Designing a nanobody against gamma-glutamylcyclotransferase

The target is an alphaproteobacterial gamma-glutamylcyclotransferase: MTSDVDPERVILLFSYGTLQDPAVQLACFGRLLTGEPDTVAGYRRGTITIVEAGAPDPATYPILDASDDANDRVAGVVLTLDQAGLARADDYEGPEYRRVRVRTQSGRDAWVYIRA

The starting nanobody, numbered sequentially like the target, is: QVKLQESGGGLVQPGESLTLSCAVSVRLFSFLGMGWYRQAPGKQREMVASIYSNGLIIYLDSVKGRFTVSRDNTKNTVKLQMNSLKPEDTAIYYCNALVGKRNAASYYWGQGTQVTVSS

Predicted structure:
């Protein structure tokens, strides 16, 4: 891993799903990403069911919703990206998700994908 | 259901070649990668070669220059060309596919095919 990131842009992404998987990172970004364990409060994990265009069956995916309970927490990993990496993450997640900014429990400002 | 079937294993002499093939029983809709892993007796399973949907190819260092992974024109078959085989390459070779999207991914594994290189 190198620390050679664009000095104008350091982008943090909180991942609660398979963007944490090294093989998924290689497929999506062409490289492994630096990651650090973290949590986000005020969200809860759920699922979404989607019929993919051309696919034979619906599929179920993890997704976050905002929670009325401030003690709800989601565990994950903060990944370090550049702008190109963020665009590739958008493509992987798709239109049923939207990015929002969060402050993680360790004090990091990061993006997270939640229900659109 | 996704099913993977390996073929092409066997017993060979050092320096000889084998071609492994892996056929996928159904079309992969959310394909991320396919590749080959191997496991020798008493050792952990290790990645040998992987080819990803973005064109990235990764090899285990000890096989670089000797092994070549490729997908066929239909993208329903992955092959491993193994040249200059050594006794240390003796293992069960497993085909693997990575399928996923949207924070979810699944690994599919074949039953394995034995490659034995005489010592």
């Amino acid at each position: 891993m190198t620390s050679d990131v664009d000095p104008e842009r350091v982008i943090l992404l909180f991942s609660y799903g398979t963007l944490q998987d090294p093989a998924v990172q290689l497929a999506c970004f062409g490289r492994l990403l630096t990651g650090e364990p973290d949590t986000v409060a005020g969200y809860r994990r759920g699922t979404i069911t989607i019929v993919e265009a051309g696919a034979p069956d619906p599929a179920t995916y993890p997704i976050l919703d905002a929670s009325d309970d401030a003690n709800d927490r989601v565990a994950g990993v903060v990944l370090t990206l550049d702008q190109a990496g963020l665009a590739r993450a958008d493509d992987y997640e798709g239109p049923e998700y939207r990015r929002v900014r969060v402050r993680t429990q360790s004090g990091r400002d990061a993006w997270v994908y939640i229900r659109a | 259901q996704v099913k993977l079937q390996e073929s092409g294993g066997g017993l060979v002499q050092p320096g000889e070649s084998l071609t492994l093939s892996c056929a996928v029983s159904v079309r992969l809709f959310s394909f991320l990668g396919m590749g080959w892993y191997r496991q020798a007796p008493g050792k952990q399973r290790e990645m040998v070669a992987s080819i990803y949907s973005n064109g990235l190819i990764i090899y285990l260092d000890s096989v670089k220059g000797r092994f070549t992974v490729s997908r066929d024109n239909t993208k329903n078959t992955v092959k491993l060309q193994m040249n200059s085989l050594k006794p240390e390459d003796t293992a069960i070779y497993y085909c693997n596919a990575l399928v996923g999207k949207r924070n979810a991914a699944s690994y599919y594994w074949g039953q394995g095919t034995q490659v034995t290189v005489s010592s």

Every structure and outcome here is a computed prediction, unconfirmed by experiment.

Problem. Comment on whether the binder substitutions F29→K and Y107→L favour or disfavour predicted binding.

Solution. They strongly disfavour it, so the starting design remains the parent, the best design so far. The binder's F29 (CDR1) lies against target G54 and A55, while its Y107 (CDR3) hydrogen-bonds to target D21, which leucine's side chain cannot do. The mutant has no reliable placement, leaving the cause uncertain.

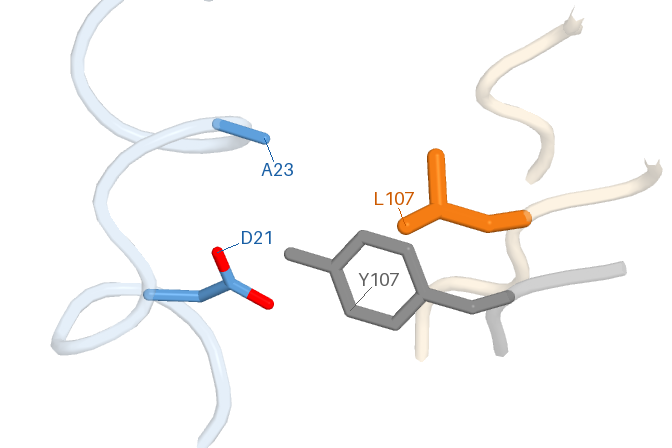
Y107→L near target D21 and A23, with the old side chain gray, the new one orange and target residues blue. In every panel, a dashed line is a polar contact in that particular model; only those that persist from model to model count as bonds in the text.

Problem. Is the K101→D, R102→W mutant predicted to bind more strongly?

Solution. No, it appears to bind far more weakly and is discarded. In CDR3, K101 forms a salt bridge with target E52, and R102 with target E52 and E96. Aspartate may be repelled here and tryptophan may be too bulky, but no dependable pose emerges to check either idea.

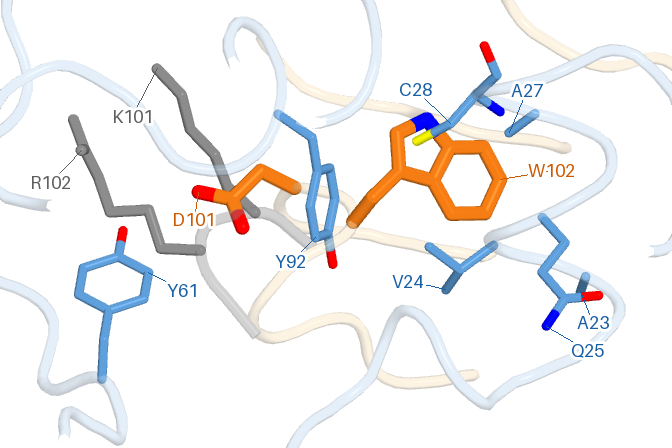
R102→W and K101→D overlaid on the parent's pose, near target C28, Y61 and Y92.

Problem. Does combining L32→V, N54→M and L56→Y improve predicted binding, or is it a liability?

Solution. It's a severe liability, and the parent stands. L32 (CDR1) touches target A27 and Y92. In CDR2, L56 rests on target L26 and G30, and N54 hydrogen-bonds to the target backbone at L26 and A27. Methionine cannot replace that amide, a possible reason why the mutant finds no settled position.

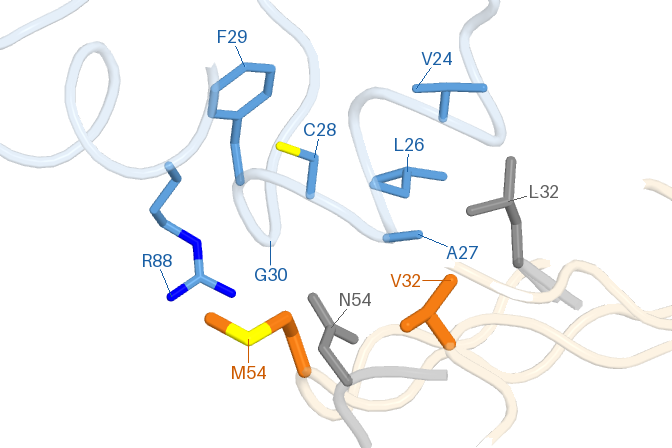
N54→M and L32→V near target L26, A27 and G30.

Problem. If we swap in L32→F and Y52→V, is the binder expected to hold on any differently?

Solution. Yes, it is expected to lose much of its hold, so neither is kept. The ring of Y52 (CDR2) covers target A23, L26 and A27. Valine may be too small for this hydrophobic helix face, or phenylalanine at 32 may crowd it; the mutant's pose is too uncertain to tell.

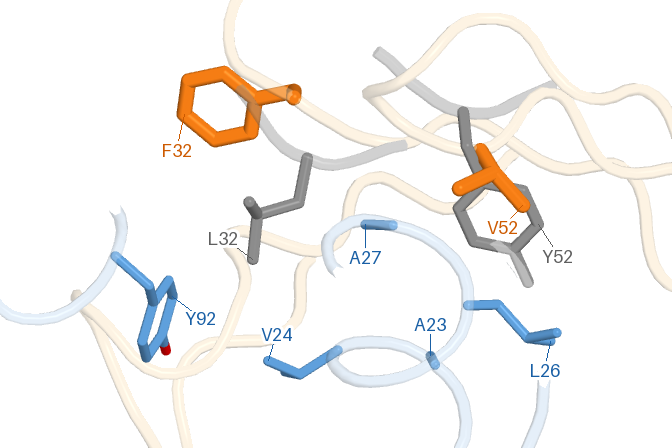
Y52→V and L32→F overlaid on the parent's pose, near target A23, L26, A27 and Y92.

Problem. How would you describe the predicted impact of Y52→W, R102→H and A105→D?

Solution. Strongly negative, most likely, and the parent stays. Tryptophan enlarges the ring facing the target helix, histidine shortens the side chain reaching target E52 and E96, and aspartate puts a charge where A105 (CDR3) meets target T18. Any of these could explain the lack of a convincing pose.

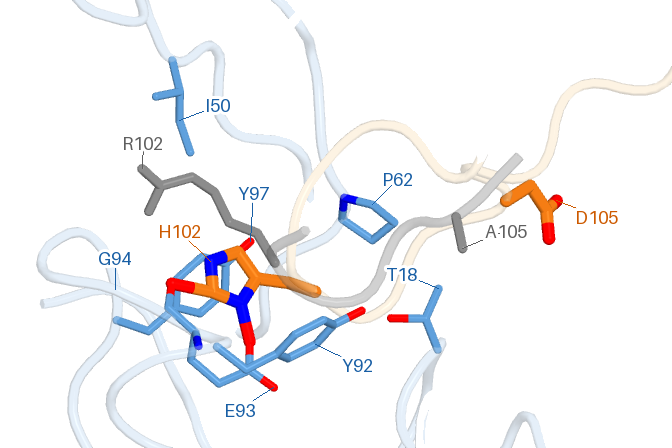
R102→H and A105→D near target T18, Y92 and E93.

Problem. Say whether L98→V with Y107→F raises predicted binding.

Solution. It doesn't; it lowers it sharply, and both are dropped. Valine shortens the CDR3 side chain touching target A23, and phenylalanine lacks the hydroxyl that bonds to target D21. The mutant cannot be placed reliably, but a second failure with a nonpolar residue at 107 suggests that bond matters.

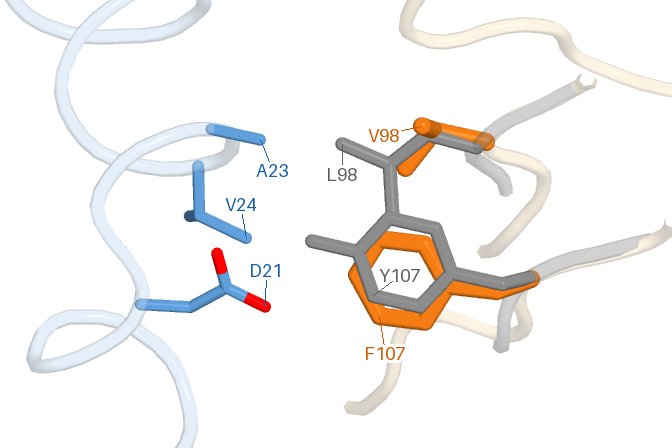
Y107→F and L98→V overlaid on the parent's pose, near target D21, A23 and V24.

Problem. Comment on whether F29→S, L32→N and Y52→F favour or disfavour predicted binding.

Solution. They do neither, and the parent is retained. The binder's S29 makes no lasting contact, its N32 only grazes target A27, and its F52 still covers target L26 and A27. The original CDR1 contacts therefore seem dispensable.

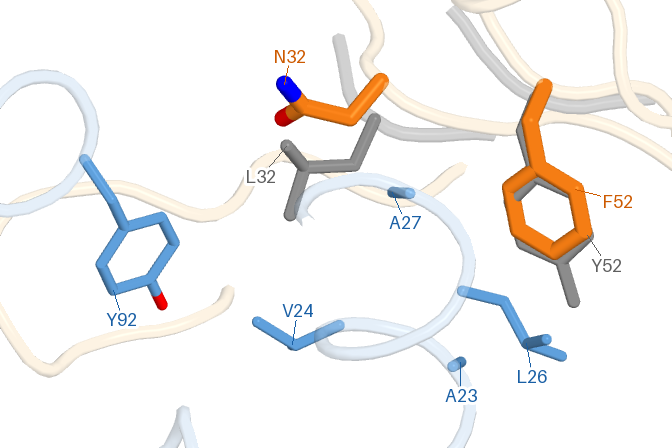
Y52→F and L32→N near target L26, A27 and Y92.

Problem. Is the Y52→F, A104→L mutant predicted to bind more strongly?

Solution. No, it appears to bind more weakly and is set aside. A104 (CDR3) sits against target Y61, its backbone bonded to target T18. Since F52 was tolerated in the previous mutant, leucine may fit poorly in this version of the loop, though there is no trustworthy pose to show it.

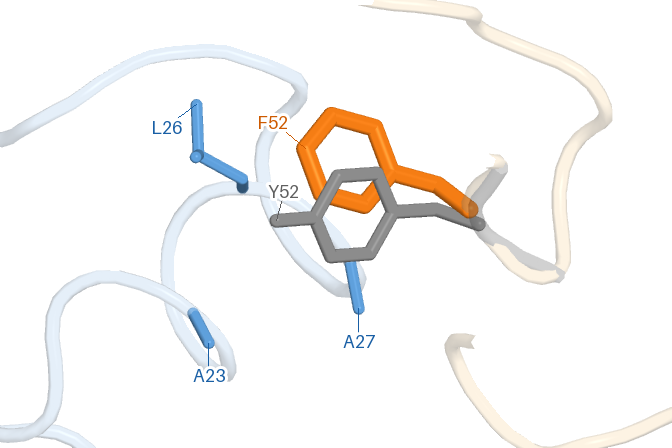
Y52→F overlaid on the parent's pose, near target A23, L26 and A27.

Problem. Does pairing Y52→F with Y107→H improve predicted binding, or is it a liability?

Solution. It improves it, and this mutant becomes the parent. F52 covers target A23, L26 and A27 without needing a hydroxyl, and H107 preserves the hydrogen bond to target D21. Elsewhere, the binder's R102 leaves target I50 and Y61 for Y92, and its N103 gains contacts with target Y92 and Y97. This rearrangement may contribute, but neither substitution can be credited alone.

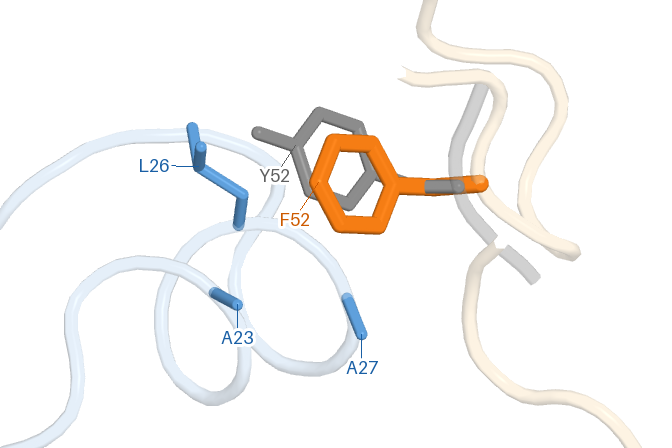
Y52→F near target A23, L26 and A27.

Problem. If we swap in R102→I, A104→L and S106→R, is the binder expected to hold on any differently?

Solution. Yes, it is expected to hold on better, and all three CDR3 substitutions carry forward. The pose shifts. Where R102 lay against target Y92, G94 and P95, I102 nestles among target L19, V24, C28, A89 and Y92, a largely hydrophobic pocket suited to isoleucine. L104 keeps alanine's contacts with target I50 and Y61 and reaches Y97. R106 trades serine's hydrogen bond to target Y61 for one to the target's D57 backbone. Better burial plausibly helps, and leucine's fit at 104 may depend on its neighbours.

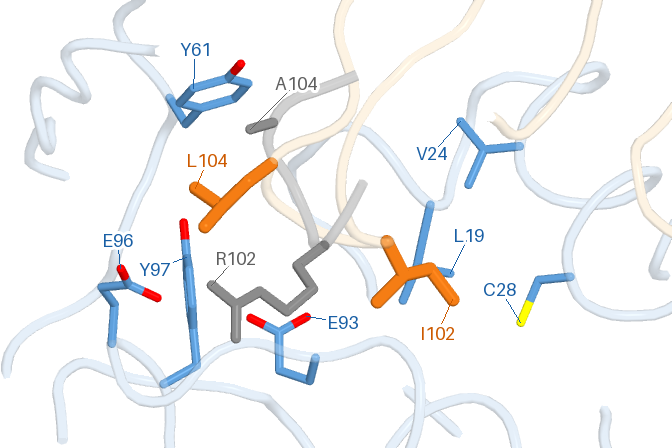
R102→I and A104→L near target L19, V24, C28, Y61 and Y97.

Problem. How would you describe the predicted impact of N103→A and Y108→N?

Solution. Negative, most likely, so the parent stays. In CDR3, N103 hydrogen-bonds to target E93 and lies against Y97, whereas alanine only brushes the target. N108 loses tyrosine's light touch on target A55 and P56. Either loss could matter.

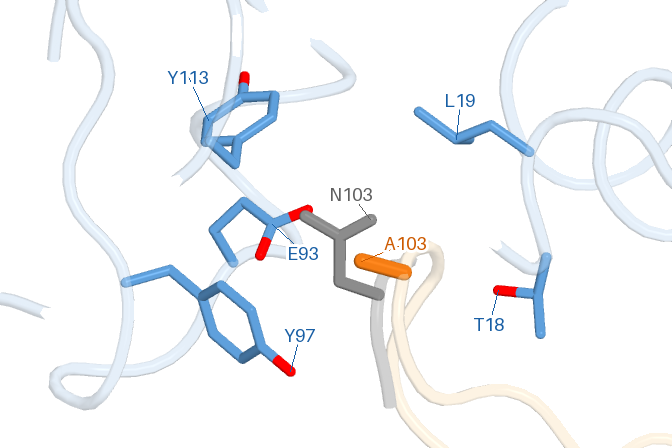
N103→A near target T18, E93 and Y97.

Problem. Say whether F52→Y with H107→R raises predicted binding.

Solution. It doesn't; it lowers it greatly, and both are rejected. Position 52 regains a residue that previously fitted the target helix, so suspicion falls on arginine. It could pair with target D21 but may be too long to replace histidine there. With no credible pose, this remains an inference.

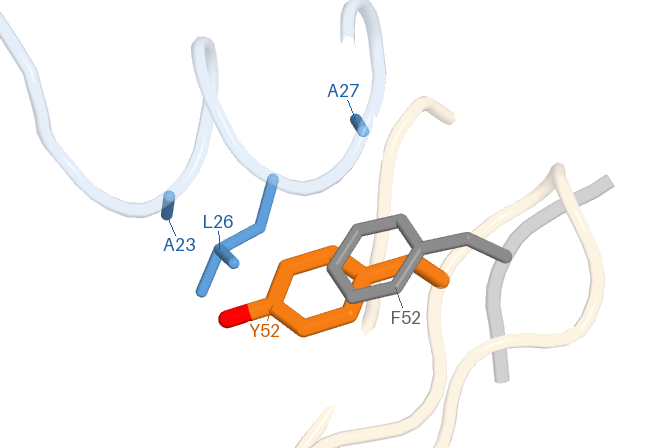
F52→Y near target A23, L26 and A27.

Problem. Comment on whether L32→N and G100→A favour or disfavour predicted binding.

Solution. They strongly favour it, giving a new parent. N32, like the leucine it replaces, only skims target A27 and Y92. In CDR3, A100 rests on target Y92, where glycine made no stable contact. New hydrogen bonds join the binder's backbone at I102 to target L19, and at L104 and A105 to target T18. Alanine may steady the loop, although N32 could share the credit.

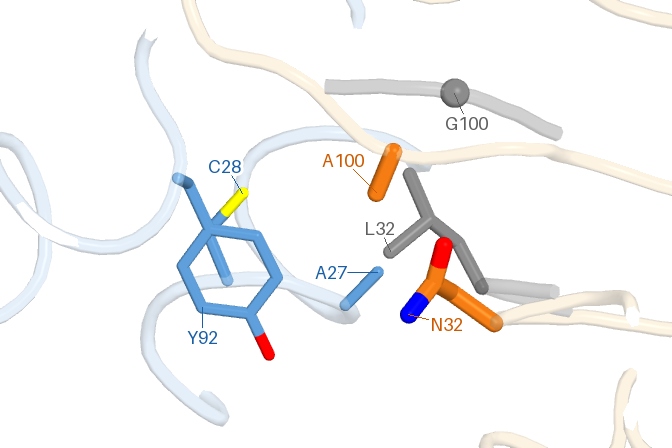
L32→N and G100→A near target A27, C28 and Y92.

Problem. Is the K101→M, Y108→I mutant predicted to bind more strongly?

Solution. No, it appears to bind far more weakly and is discarded. Position 101 touches the target only lightly with either residue. Y108 now lies on target A55 and P56, and isoleucine loses this contact. The binder's Q1, V2 and A100 also lose their contacts with target P56, G54 and Y92, respectively, suggesting a wider loosening.

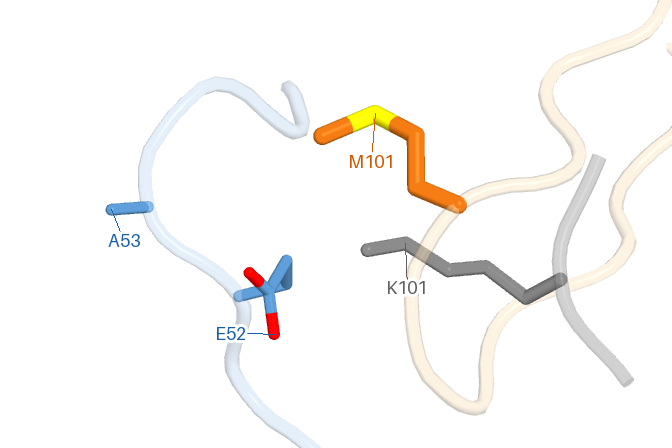
K101→M near target E52 and A53, with the parent overlaid on the new pose.

Problem. Does combining N32→Y and N103→P improve predicted binding, or is it a liability?

Solution. It's a major liability, so the parent stands. N103 bonds to target E93 through both side chain and backbone, and proline lacks both the side-chain amide and the backbone NH. Tyrosine at 32 may also be too large. No reliable pose is available to distinguish these causes.

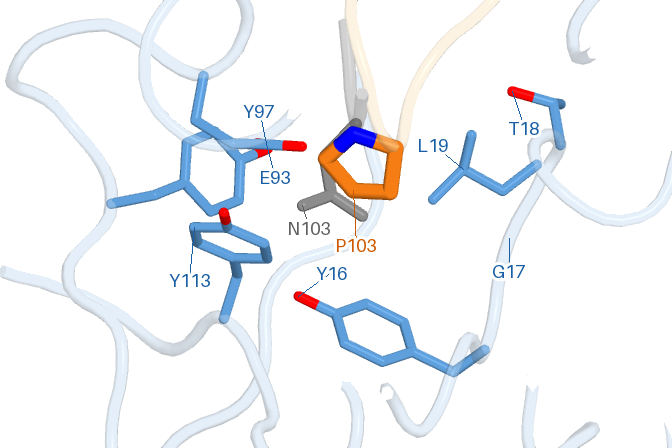
N103→P near target T18, E93 and Y97.

Problem. If we swap in N32→T and Y108→N, is the binder expected to hold on any differently?

Solution. Yes, it is expected to lose much of its hold, and neither is kept. The mutant has no settled pose. N32 contributes little direct contact, so removing the ring from target A55 and P56 is a plausible cause, consistent with the other mutants at 108.

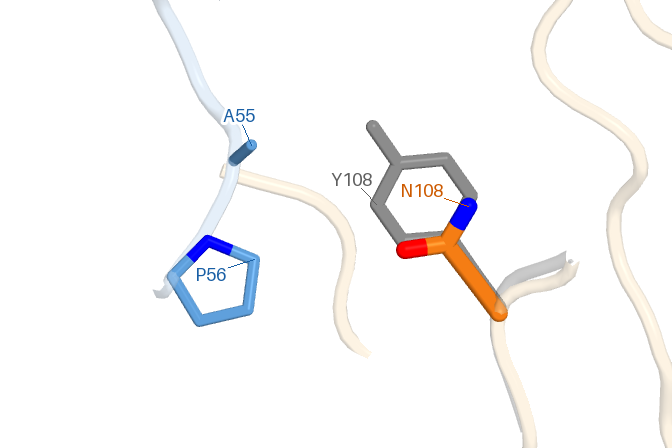
Y108→N overlaid on the parent's pose, near target A55 and P56.

The best design carries L32→N, Y52→F, G100→A, R102→I, A104→L, S106→R and Y107→H. It has a confidently modelled interface and is predicted to bind far better than the start: QVKLQESGGGLVQPGESLTLSCAVSVRLFSFNGMGWYRQAPGKQREMVASIFSNGLIIYLDSVKGRFTVSRDNTKNTVKLQMNSLKPEDTAIYYCNALVAKINLARHYWGQGTQVTVSS

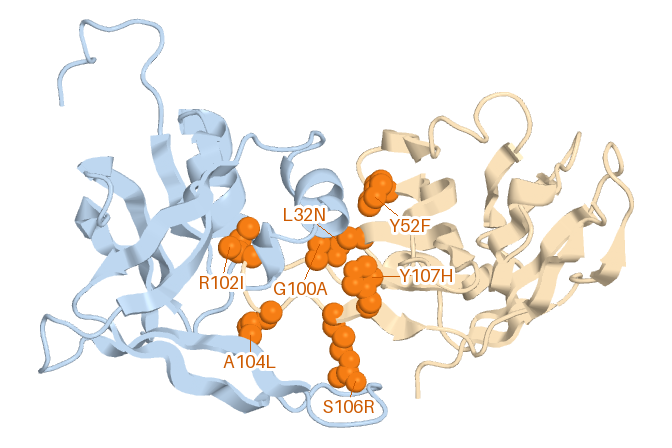
The final complex, with the target pale blue, the binder pale orange and side chains that differ from the start as orange spheres.

The predictions favour an interface led by CDR3, although no substitution was tested alone. They favour a small alanine at binder position 100 against target Y92, and hydrophobic side chains at 102, in the target pocket lined by L19, A89 and Y92, and at 104, against target I50, Y61 and Y97. The loop's backbone bonds to target T18, L19 and Y92. Polar partners suit the acidic sites: asparagine at 103 for target E93, and histidine or tyrosine at 107 for target D21. Tyrosine at 108 covers target A55 and P56.

In CDR2, the predictions favour phenylalanine or tyrosine at 52 on the target helix bearing A23, L26 and A27, with N54 bonding to its backbone. They count against combinations that replace N103 or Y108, put leucine, phenylalanine or arginine at 107, add an aromatic ring at 32, or place aspartate at 101 or 105.